A surface that mixes greasy side chains with charges and exposed backbone poses a double problem: a binder must cover the nonpolar parts while replacing the water it strips from the polar ones. The site considered here, on a DUF479 domain-containing protein from Bacteroidota, is of this kind, with aromatic and aliphatic residues on helices beside loops bearing lysine and aspartate. The binder is a 124-residue nanobody, numbered sequentially rather than by an antibody scheme. None of the designs has been made or assayed, so every structure and binding effect is a computed prediction.

Target sequence: MNYLAHAYLSGKDEGILIGNFIADAVKGKGMNDYSDGIRRGSILHRFIDEYTDNHPLHRASRAKLHKRYGHYSGVLIDIYYDHFLAKNWLTYSDVPLVEFTNWLYLNLENNTSILPERINYMLKYMIPQNWLLNYAHLEGIGRVLKGMASRAKFESHMEHGVEELELYYDEFEKEFSDFFPQLEDFVKQKLPAIS

Starting nanobody: QVQLVESGGGLVQAGGSLRLSCAASGRTLDNASTGWFRQAPGKEREFVAAIIWSGGSTYYADSVKGRFTISRDNAKNTVYLQMNSLKPEDTAVYYCAAQRMFRKVGYPENYSYWGQGTQVTVSS

Modelled complex:
């Protein structure tokens, strides 16, 4: 899952939210320098990613992309699933998406002193441009994928990823809609164990 | 942890009013969505009302809309359910619940913290 889903699934606990949001940017034992709440957020991040990567529906989605995108297929599907979360947001939350994203950005801005430099750099663009609100639109997804393609270590072709999203749109939306309630239930079951 | 204690239940005549209270300890309710649910004997627990974590937005089941009002007093860390124009069909155990998530408020499975409940009985 990508930033929107990870933030949504973390809930209102600031430590869990921050730890989940930054988990991929903190290497090795670097997480030991953070509070227990933030460390538990990084554990939640790994549970979400492991559950997602091993889920049959996410595998079915990735299989459609594997020939063109190779090892970037997982990254693309995670962005596609965040698109469907944003597009169908009122199915999952009573809090308007714009209100959720503004709350998230405020929490991140209040923690800039402890965030990794890579995250603070990304936030300089994410927050003013409101990337997570714009995940609901294909144009917003296209801008995100173009930016990710420019930063990829290897040739990824991700700048073309909106083409595949459009080609399989109904299939990906069905796979997401069947998958995401299962992930929500999994996270609810895991939160007491990491608390 | 959040601990929730309901009070204010009792026996009331049809057409009467009651005010339920849900007092929280451990953590503040201003950082949680709080809901009221009810369960009559032999029935499933059903949604009554909720107030979301910010802005005071409120949601009601159709069966109580216009008769019940949910509110929050952050200074007392307490959520209230004002129940007016009570009917015999409102007879149930009323539960306060809280979630620290952004999930839909109408579903009991989205709530992690529950009180023990308070009985409301509405006589004919």
């Amino acid at each position: 899952m990508n930033y929107l889903a990870h933030a949504y699934l973390s809930g209102k606990d600031e430590g869990i939210l921050i730890g989940n949001f930054i988990a991929d940017a903190v290497k090795g034992k670097g997480m030991n320098d953070y509070s227990d709440g933030i460390r538990r957020g990084s554990i939640l991040h790994r549970f979400i990613d492991e559950y997602t990567d091993n889920h049959p529906l996410h595998r079915a989605s990735r299989a459609k992309l594997h020939k063109r995108y190779g090892h970037y297929s997982g990254v693309l599907i995670d962005i596609y699933y965040d698109h469907f979360l944003a597009k169908n947001w009122l199915t999952y939350s009573d809090v308007p998406l714009v209100e959720f994203t503004n709350w998230l950005y405020l929490n991140l801005e209040n923690n800039t002193s402890i965030l990794p430099e890579r995250i603070n750099y990304m936030l300089k663009y994410m927050i003013p441009q409101n990337w997570l609100l714009n995940y609901a639109h294909l144009e917003g997804i296209g801008r995100v994928l173009k930016g990710m393609a420019s930063r990829a270590k290897f040739e990824s072709h991700m700048e073309h990823g909106v083409e595949e999203l459009e080609l399989y749109y109904d299939e990906f939306e069905k796979e997401f809609s069947d998958f995401f309630p299962q992930l929500e239930d999994f996270v609810k079951q895991k939160l007491p164990a990491i608390s | 942890q959040v601990q929730l204690v309901e009070s204010g239940g009792g026996l009331v005549q049809a057409g009467g009013s009651l005010r339920l209270s849900c007092a929280a300890s451990g953590r503040t309710l201003d950082n949680a969505s709080t809901g009221w649910f009810r369960q009559a004997p032999g029935k499933e627990r059903e949604f009554v009302a909720a107030i979301i974590w910010s802005g005071g937005s409120t949601y009601y089941a159709d069966s109580v809309k216009g008769r019940f009002t949910i509110s929050r007093d952050n200074a007392k860390n307490t959520v209230y359910l004002q129940m007016n124009s009570l009917k015999p069909e409102d007879t149930a155990v009323y539960y306060c619940a809280a979630q620290r998530m952004f999930r839909k408020v109408g579903y009991p499975e989205n709530y992690s913290y529950w009180g023990q409940g308070t009985q409301v009985t509405v006589s004919s």

At the outset, CDR3 supplies most of the contacts, with Met101 and Phe102 against nonpolar patches and Arg103 and Lys104 paired with acidic residues. CDR1 meets the target's Lys12 and Asp13, while CDR2 reaches its Lys12, Asp94, Val95, Glu99 and Trp103. Each trial mutates the incumbent, the best design so far, and is judged against it.

Trial 1 combines Met101Phe and Arg103Met in CDR3, and the pair is predicted to boost binding. Phe101 keeps the methionine's contacts with the target's Leu9, Gly11 and Leu191, and its broad ring also reaches Val187 and Lys188. Met103 gives up the arginine's salt bridge and hydrogen bond to target Glu184, lying instead against that residue and Lys188. Nearby, binder Arg100 settles against target Leu191, and binder Asn110 gains a hydrogen bond to Lys188. Wider nonpolar coverage plausibly outweighs the lost ion pair, although neither mutation can be credited alone. Both are carried forward in the new incumbent.

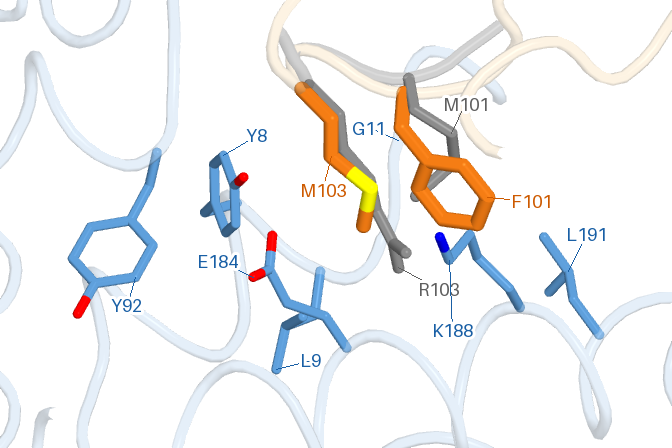
Met101Phe and Arg103Met, with old side chains in gray, new ones in orange, and target residues, including Leu9, Glu184, Lys188 and Leu191, in blue. Dashes in these pictures mark polar contacts in a single prediction; the text goes by what most predictions agree on, which may be fewer bonds.

In trial 2, Ser54Ile in CDR2 is predicted to leave binding essentially unchanged. The incumbent's serine only grazes target Glu99. Isoleucine rests against it, but binder Ile52 loses contact with target Asp94. The exchange appears to be an even one, and Ser54 stays.

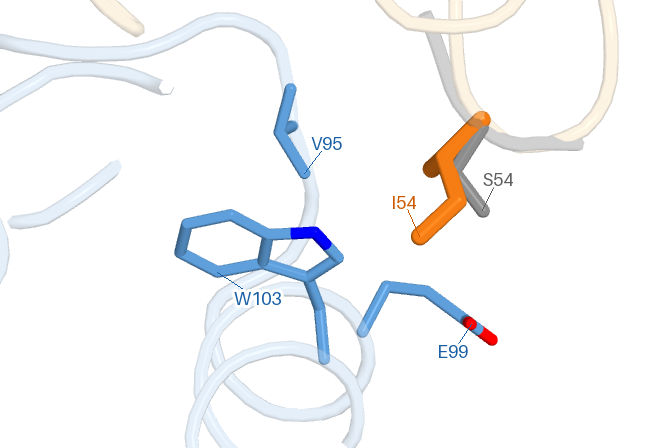
Ser54Ile beside the target's Val95, Glu99 and Trp103.

Trial 3 introduces Arg100Ser in CDR3, which is predicted to diminish binding. The main-chain hydrogen bond to target Lys12 survives, but serine reproduces neither the arginine's packing against Leu191 nor its hydrogen bond to Ser195. The neighbouring binder Phe101 also loses touch with target Leu9 and Gly11. Serine seems to leave this stretch of helix too bare, so the arginine is retained.

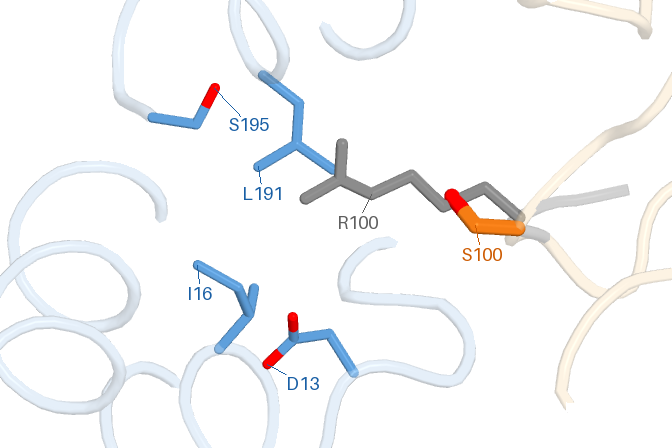
Arg100Ser with target residues Asp13, Ile16, Leu191 and Ser195.

For Phe102Ile, the CDR3 mutation of trial 4, the prediction is sharply diminished binding. The phenylalanine sits among the target's Tyr8, Gly11, Lys12, Phe100 and Trp103. Isoleucine keeps the backbone hydrogen bond to target Ser93 and picks up Trp89 and Val95, but loses Gly11 and Trp103. Since both side chains are hydrophobic, shape is the likely difference: a short, branched group cannot fill an aromatic-lined pocket as a flat ring does.

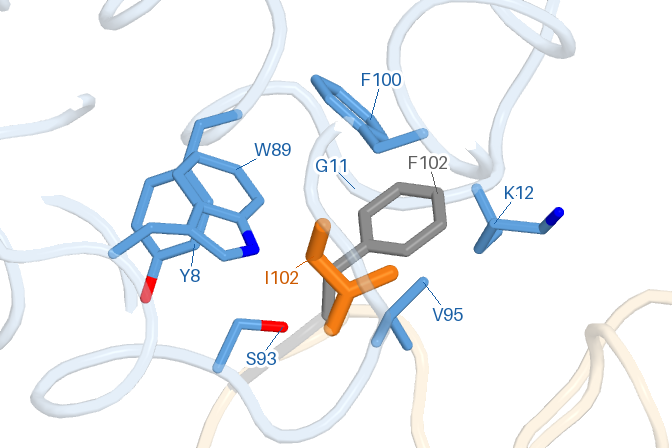
Phe102Ile among the target's Tyr8, Gly11, Lys12, Trp89, Val95 and Phe100.

Trial 5 pairs Ser54His with Phe102His and is predicted to diminish binding greatly. The variant cannot be placed reliably on the target, so its contacts are unknown. Histidine at 102 offers a smaller, more polar ring to a largely nonpolar pocket, which is a plausible cause, but the histidine at 54, near target Glu99, may contribute.

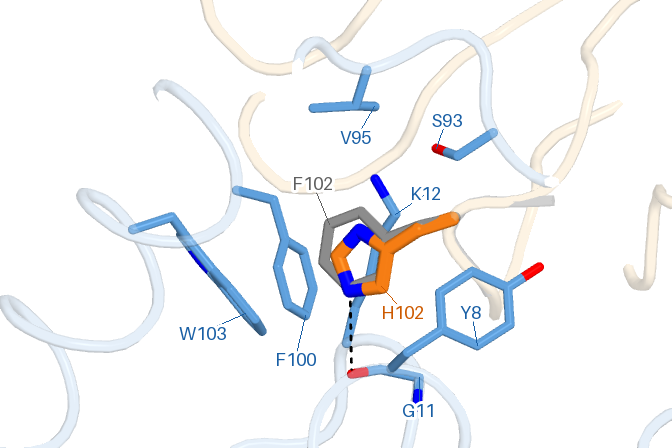
Phe102His with the target's Tyr8, Lys12, Phe100 and Trp103.

Ala32Pro in CDR1 and Met103Arg in CDR3 make up trial 6, and together they are expected to diminish binding substantially. Proline presses against target Lys12, which alanine only brushed. The restored arginine recovers its salt bridge and hydrogen bond to Glu184 but lacks the methionine's contact with Lys188, and binder Asn110 loses its hydrogen bond to that lysine. The ion pair is evidently no guarantee of a better design, though proline's constraint on the CDR1 backbone could equally be responsible.

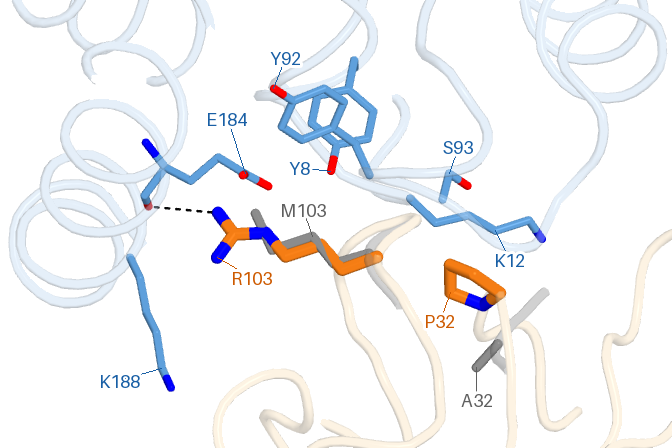
Ala32Pro and Met103Arg with target residues including Lys12, Glu184 and Lys188.

Trial 7, Asp30Ser in CDR1, has no appreciable predicted effect on binding. Neither side chain holds a persistent contact with the target, which may be why removing the charge matters so little. The incumbent keeps Asp30.

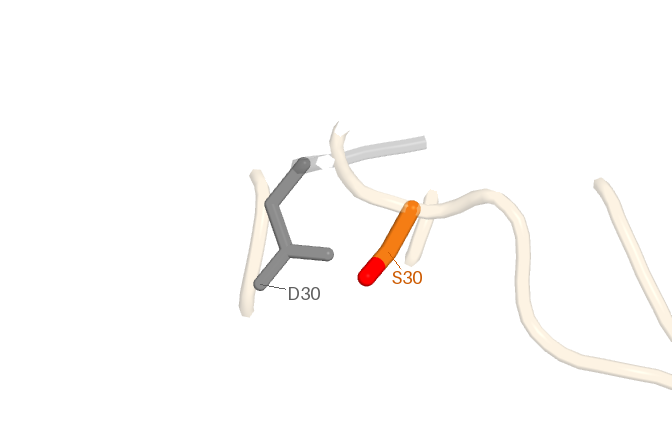
Asp30Ser, with no target residue near enough to be drawn.

When trial 8 brings Gln99Phe and Phe102Leu into CDR3, predicted binding is severely diminished, and no dependable model of the complex emerges. The glutamine had only skimmed target Lys12, whereas Phe102 had filled the aromatic pocket. Losing that ring fits the result with isoleucine, but the added bulk at 99 could also disturb the loop.

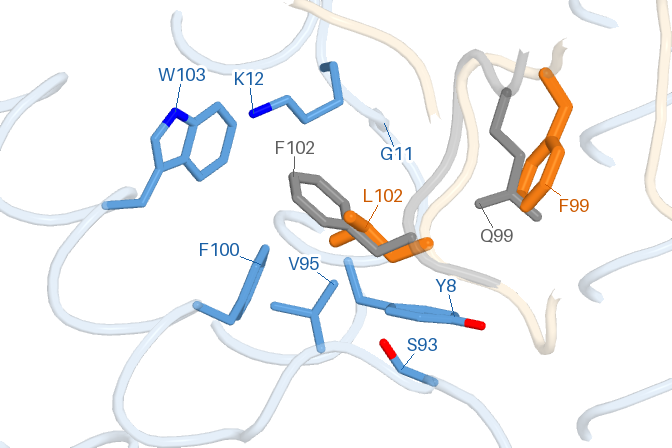
Gln99Phe and Phe102Leu with the target's Tyr8, Lys12, Phe100 and Trp103.

Trial 9 places Ser54Asp and Gly55Arg in CDR2, a combination predicted to diminish binding markedly. Both original residues lie at the fringe of target Glu99, and the variant's position is too uncertain for contacts to be assigned. Aspartate might repel the glutamate, or the loop might need glycine's backbone freedom; the trial cannot distinguish these explanations.

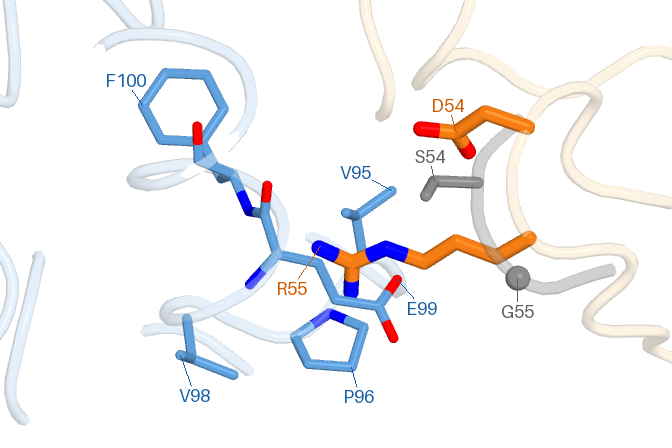
Ser54Asp and Gly55Arg laid onto the earlier design's pose, near target Val95, Pro96 and Glu99.

Met103Tyr, tried alone in trial 10, is predicted to diminish binding steeply, again without a trustworthy bound arrangement. Methionine is slender and flexible where it lies against the target's Glu184 and Lys188. A rigid phenolic ring may be too wide for that space, which the flexible arginine of the starting design could also occupy.

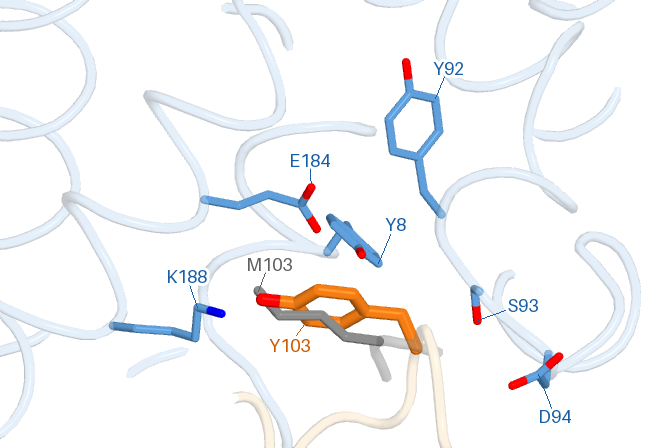
Met103Tyr laid onto the earlier design's pose, among target Tyr8, Tyr92, Glu184 and Lys188.

In trial 11, Arg100Pro leaves predicted binding about level. Proline preserves the main-chain hydrogen bond to target Lys12 and the packing against Leu191, while giving up the bond to Ser195. Small changes elsewhere include binder Ser33 replacing Asn31 as a hydrogen-bond partner of Lys12. The comparison with serine suggests that covering Leu191 matters more than the positive charge or the Ser195 bond. With no gain, Arg100 remains.

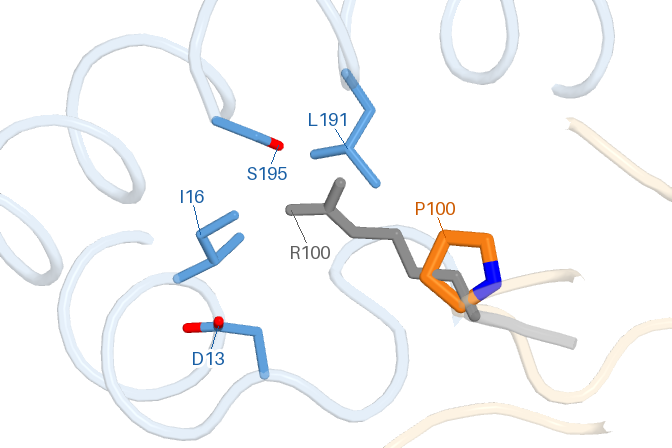
Arg100Pro with the target's Asp13, Ile16, Leu191 and Ser195.

Trial 12 makes the mutation Arg100Lys, and it is predicted to diminish binding. Lysine conserves the charge and the main-chain bond to target Lys12, yet contacts neither Leu191 nor Ser195. A new contact between binder Ser54 and target Glu99 does not compensate. Across this position, the residues that fare best are those touching Leu191, which supports the inference that packing is what counts.

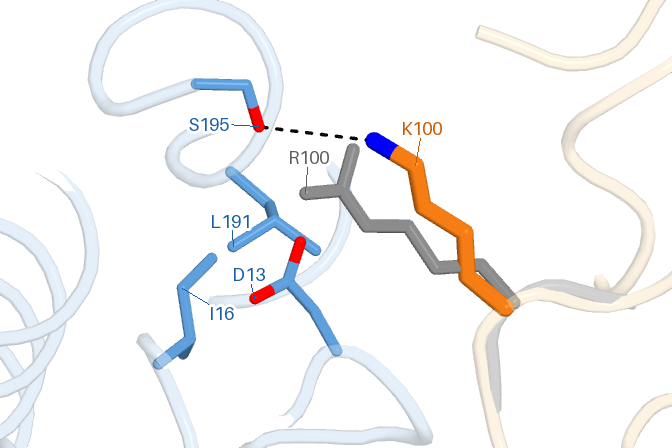
Arg100Lys beside target residues Asp13, Ile16, Leu191 and Ser195.

The mutations of trial 13, Ala32Glu and Gln99Gly, are predicted to diminish binding by a wide margin. Both original residues sit just within reach of target Lys12, and neither replacement engages the target consistently, so the glutamate finds no lasting salt bridge. Despite some new contacts elsewhere, binder Asn31 loses its hydrogen bond to Lys12, Arg100 leaves target Leu191, and Phe101 leaves target Leu9. One or both mutations may unsettle the loops that present these residues.

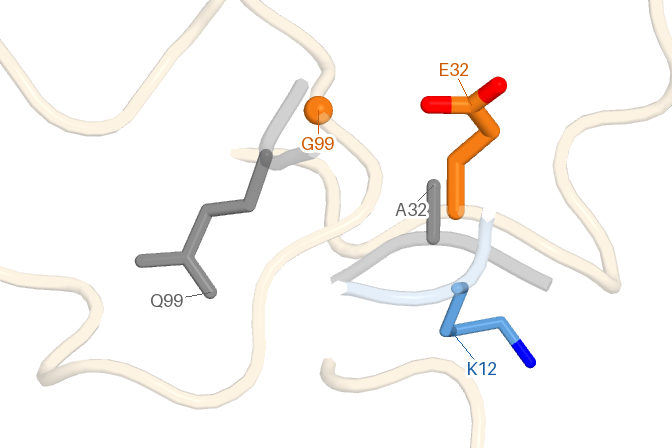
Ala32Glu and Gln99Gly with the target's Lys12.

Trial 14 tests Lys104Arg in CDR3, and the computed result is greatly diminished binding. The lysine runs along the target segment from Thr91 to Asp94, hydrogen-bonding to the backbone of Leu90, pairing main chains with Tyr92 and forming a salt bridge with Asp94. With arginine, no convincing placement is found. Because the charge is conserved, the likely obstacle is a longer side chain whose broad guanidinium group cannot adopt the same geometry.

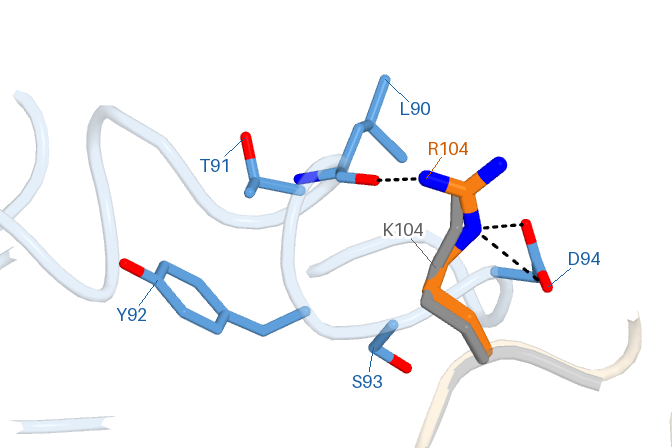
Lys104Arg along the target segment from Leu90 to Asp94.

In trial 15, Asn31Leu in CDR1 is predicted to boost binding. Leucine makes the same backbone hydrogen bond to target Lys12 as asparagine and adds no contact of its own. Elsewhere, binder Tyr59 gains a hydrogen bond to the backbone of target Asp94, while binder Asp30 approaches the like-charged Asp13. A subtle repositioning is possible, but the contacts do not clearly explain the gain. The mutation is carried forward.

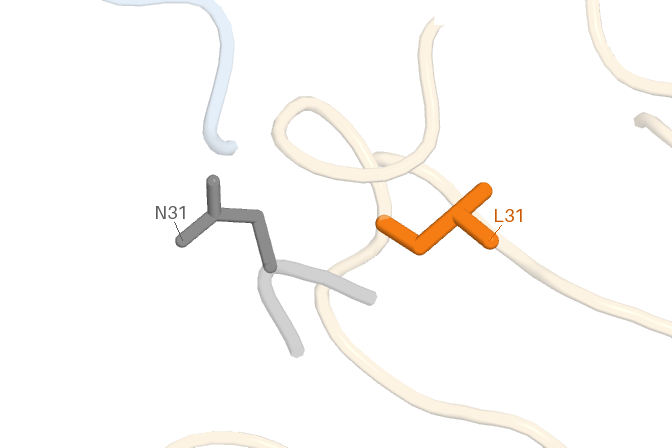
Asn31Leu, with the old binder laid onto the new pose and no target residue near enough to be drawn.

This incumbent is the best design overall. It carries Asn31Leu, Met101Phe and Arg103Met, has a confidently modelled interface, and is predicted to bind far better than the starting nanobody.

Final nanobody: QVQLVESGGGLVQAGGSLRLSCAASGRTLDLASTGWFRQAPGKEREFVAAIIWSGGSTYYADSVKGRFTISRDNAKNTVYLQMNSLKPEDTAVYYCAAQRFFMKVGYPENYSYWGQGTQVTVSS

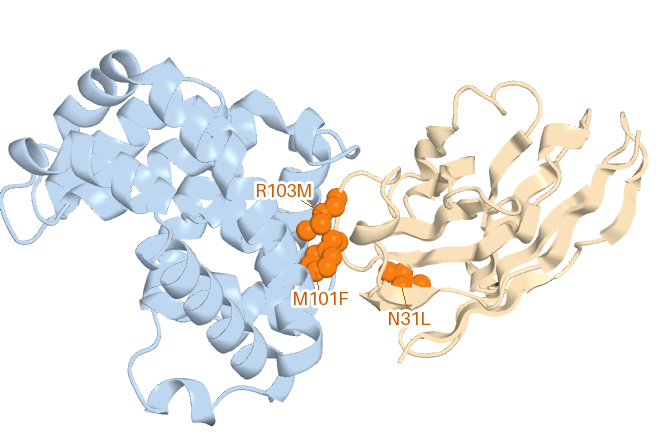
The final complex, with the target in pale blue, the binder in pale orange and the side chains that differ from the start as orange spheres.

For this target, the predictions favor an interface carried by binder positions 100 to 104. Position 102 calls for phenylalanine in the pocket lined by target Phe100 and Trp103, and position 104 for lysine along the Leu90 to Asp94 segment. Position 100 needs a residue that covers target Leu191, as arginine and proline do. Phenylalanine at 101 and methionine at 103 are favored as a pair against the helix bearing Glu184, Val187, Lys188 and Leu191. Leucine is preferred to asparagine at 31, while positions 30 and 54 tolerate serine and isoleucine, respectively, without benefit.

The predictions disfavor serine or lysine at 100, loss of the phenyl ring at 102, tyrosine at 103 and arginine at 104. Mutations at 32, 55 and 99 also warrant caution, although they fared poorly only in combination with other changes. At the core of this site, matching charge or hydrophobicity appears insufficient unless the side chain also has a fitting shape.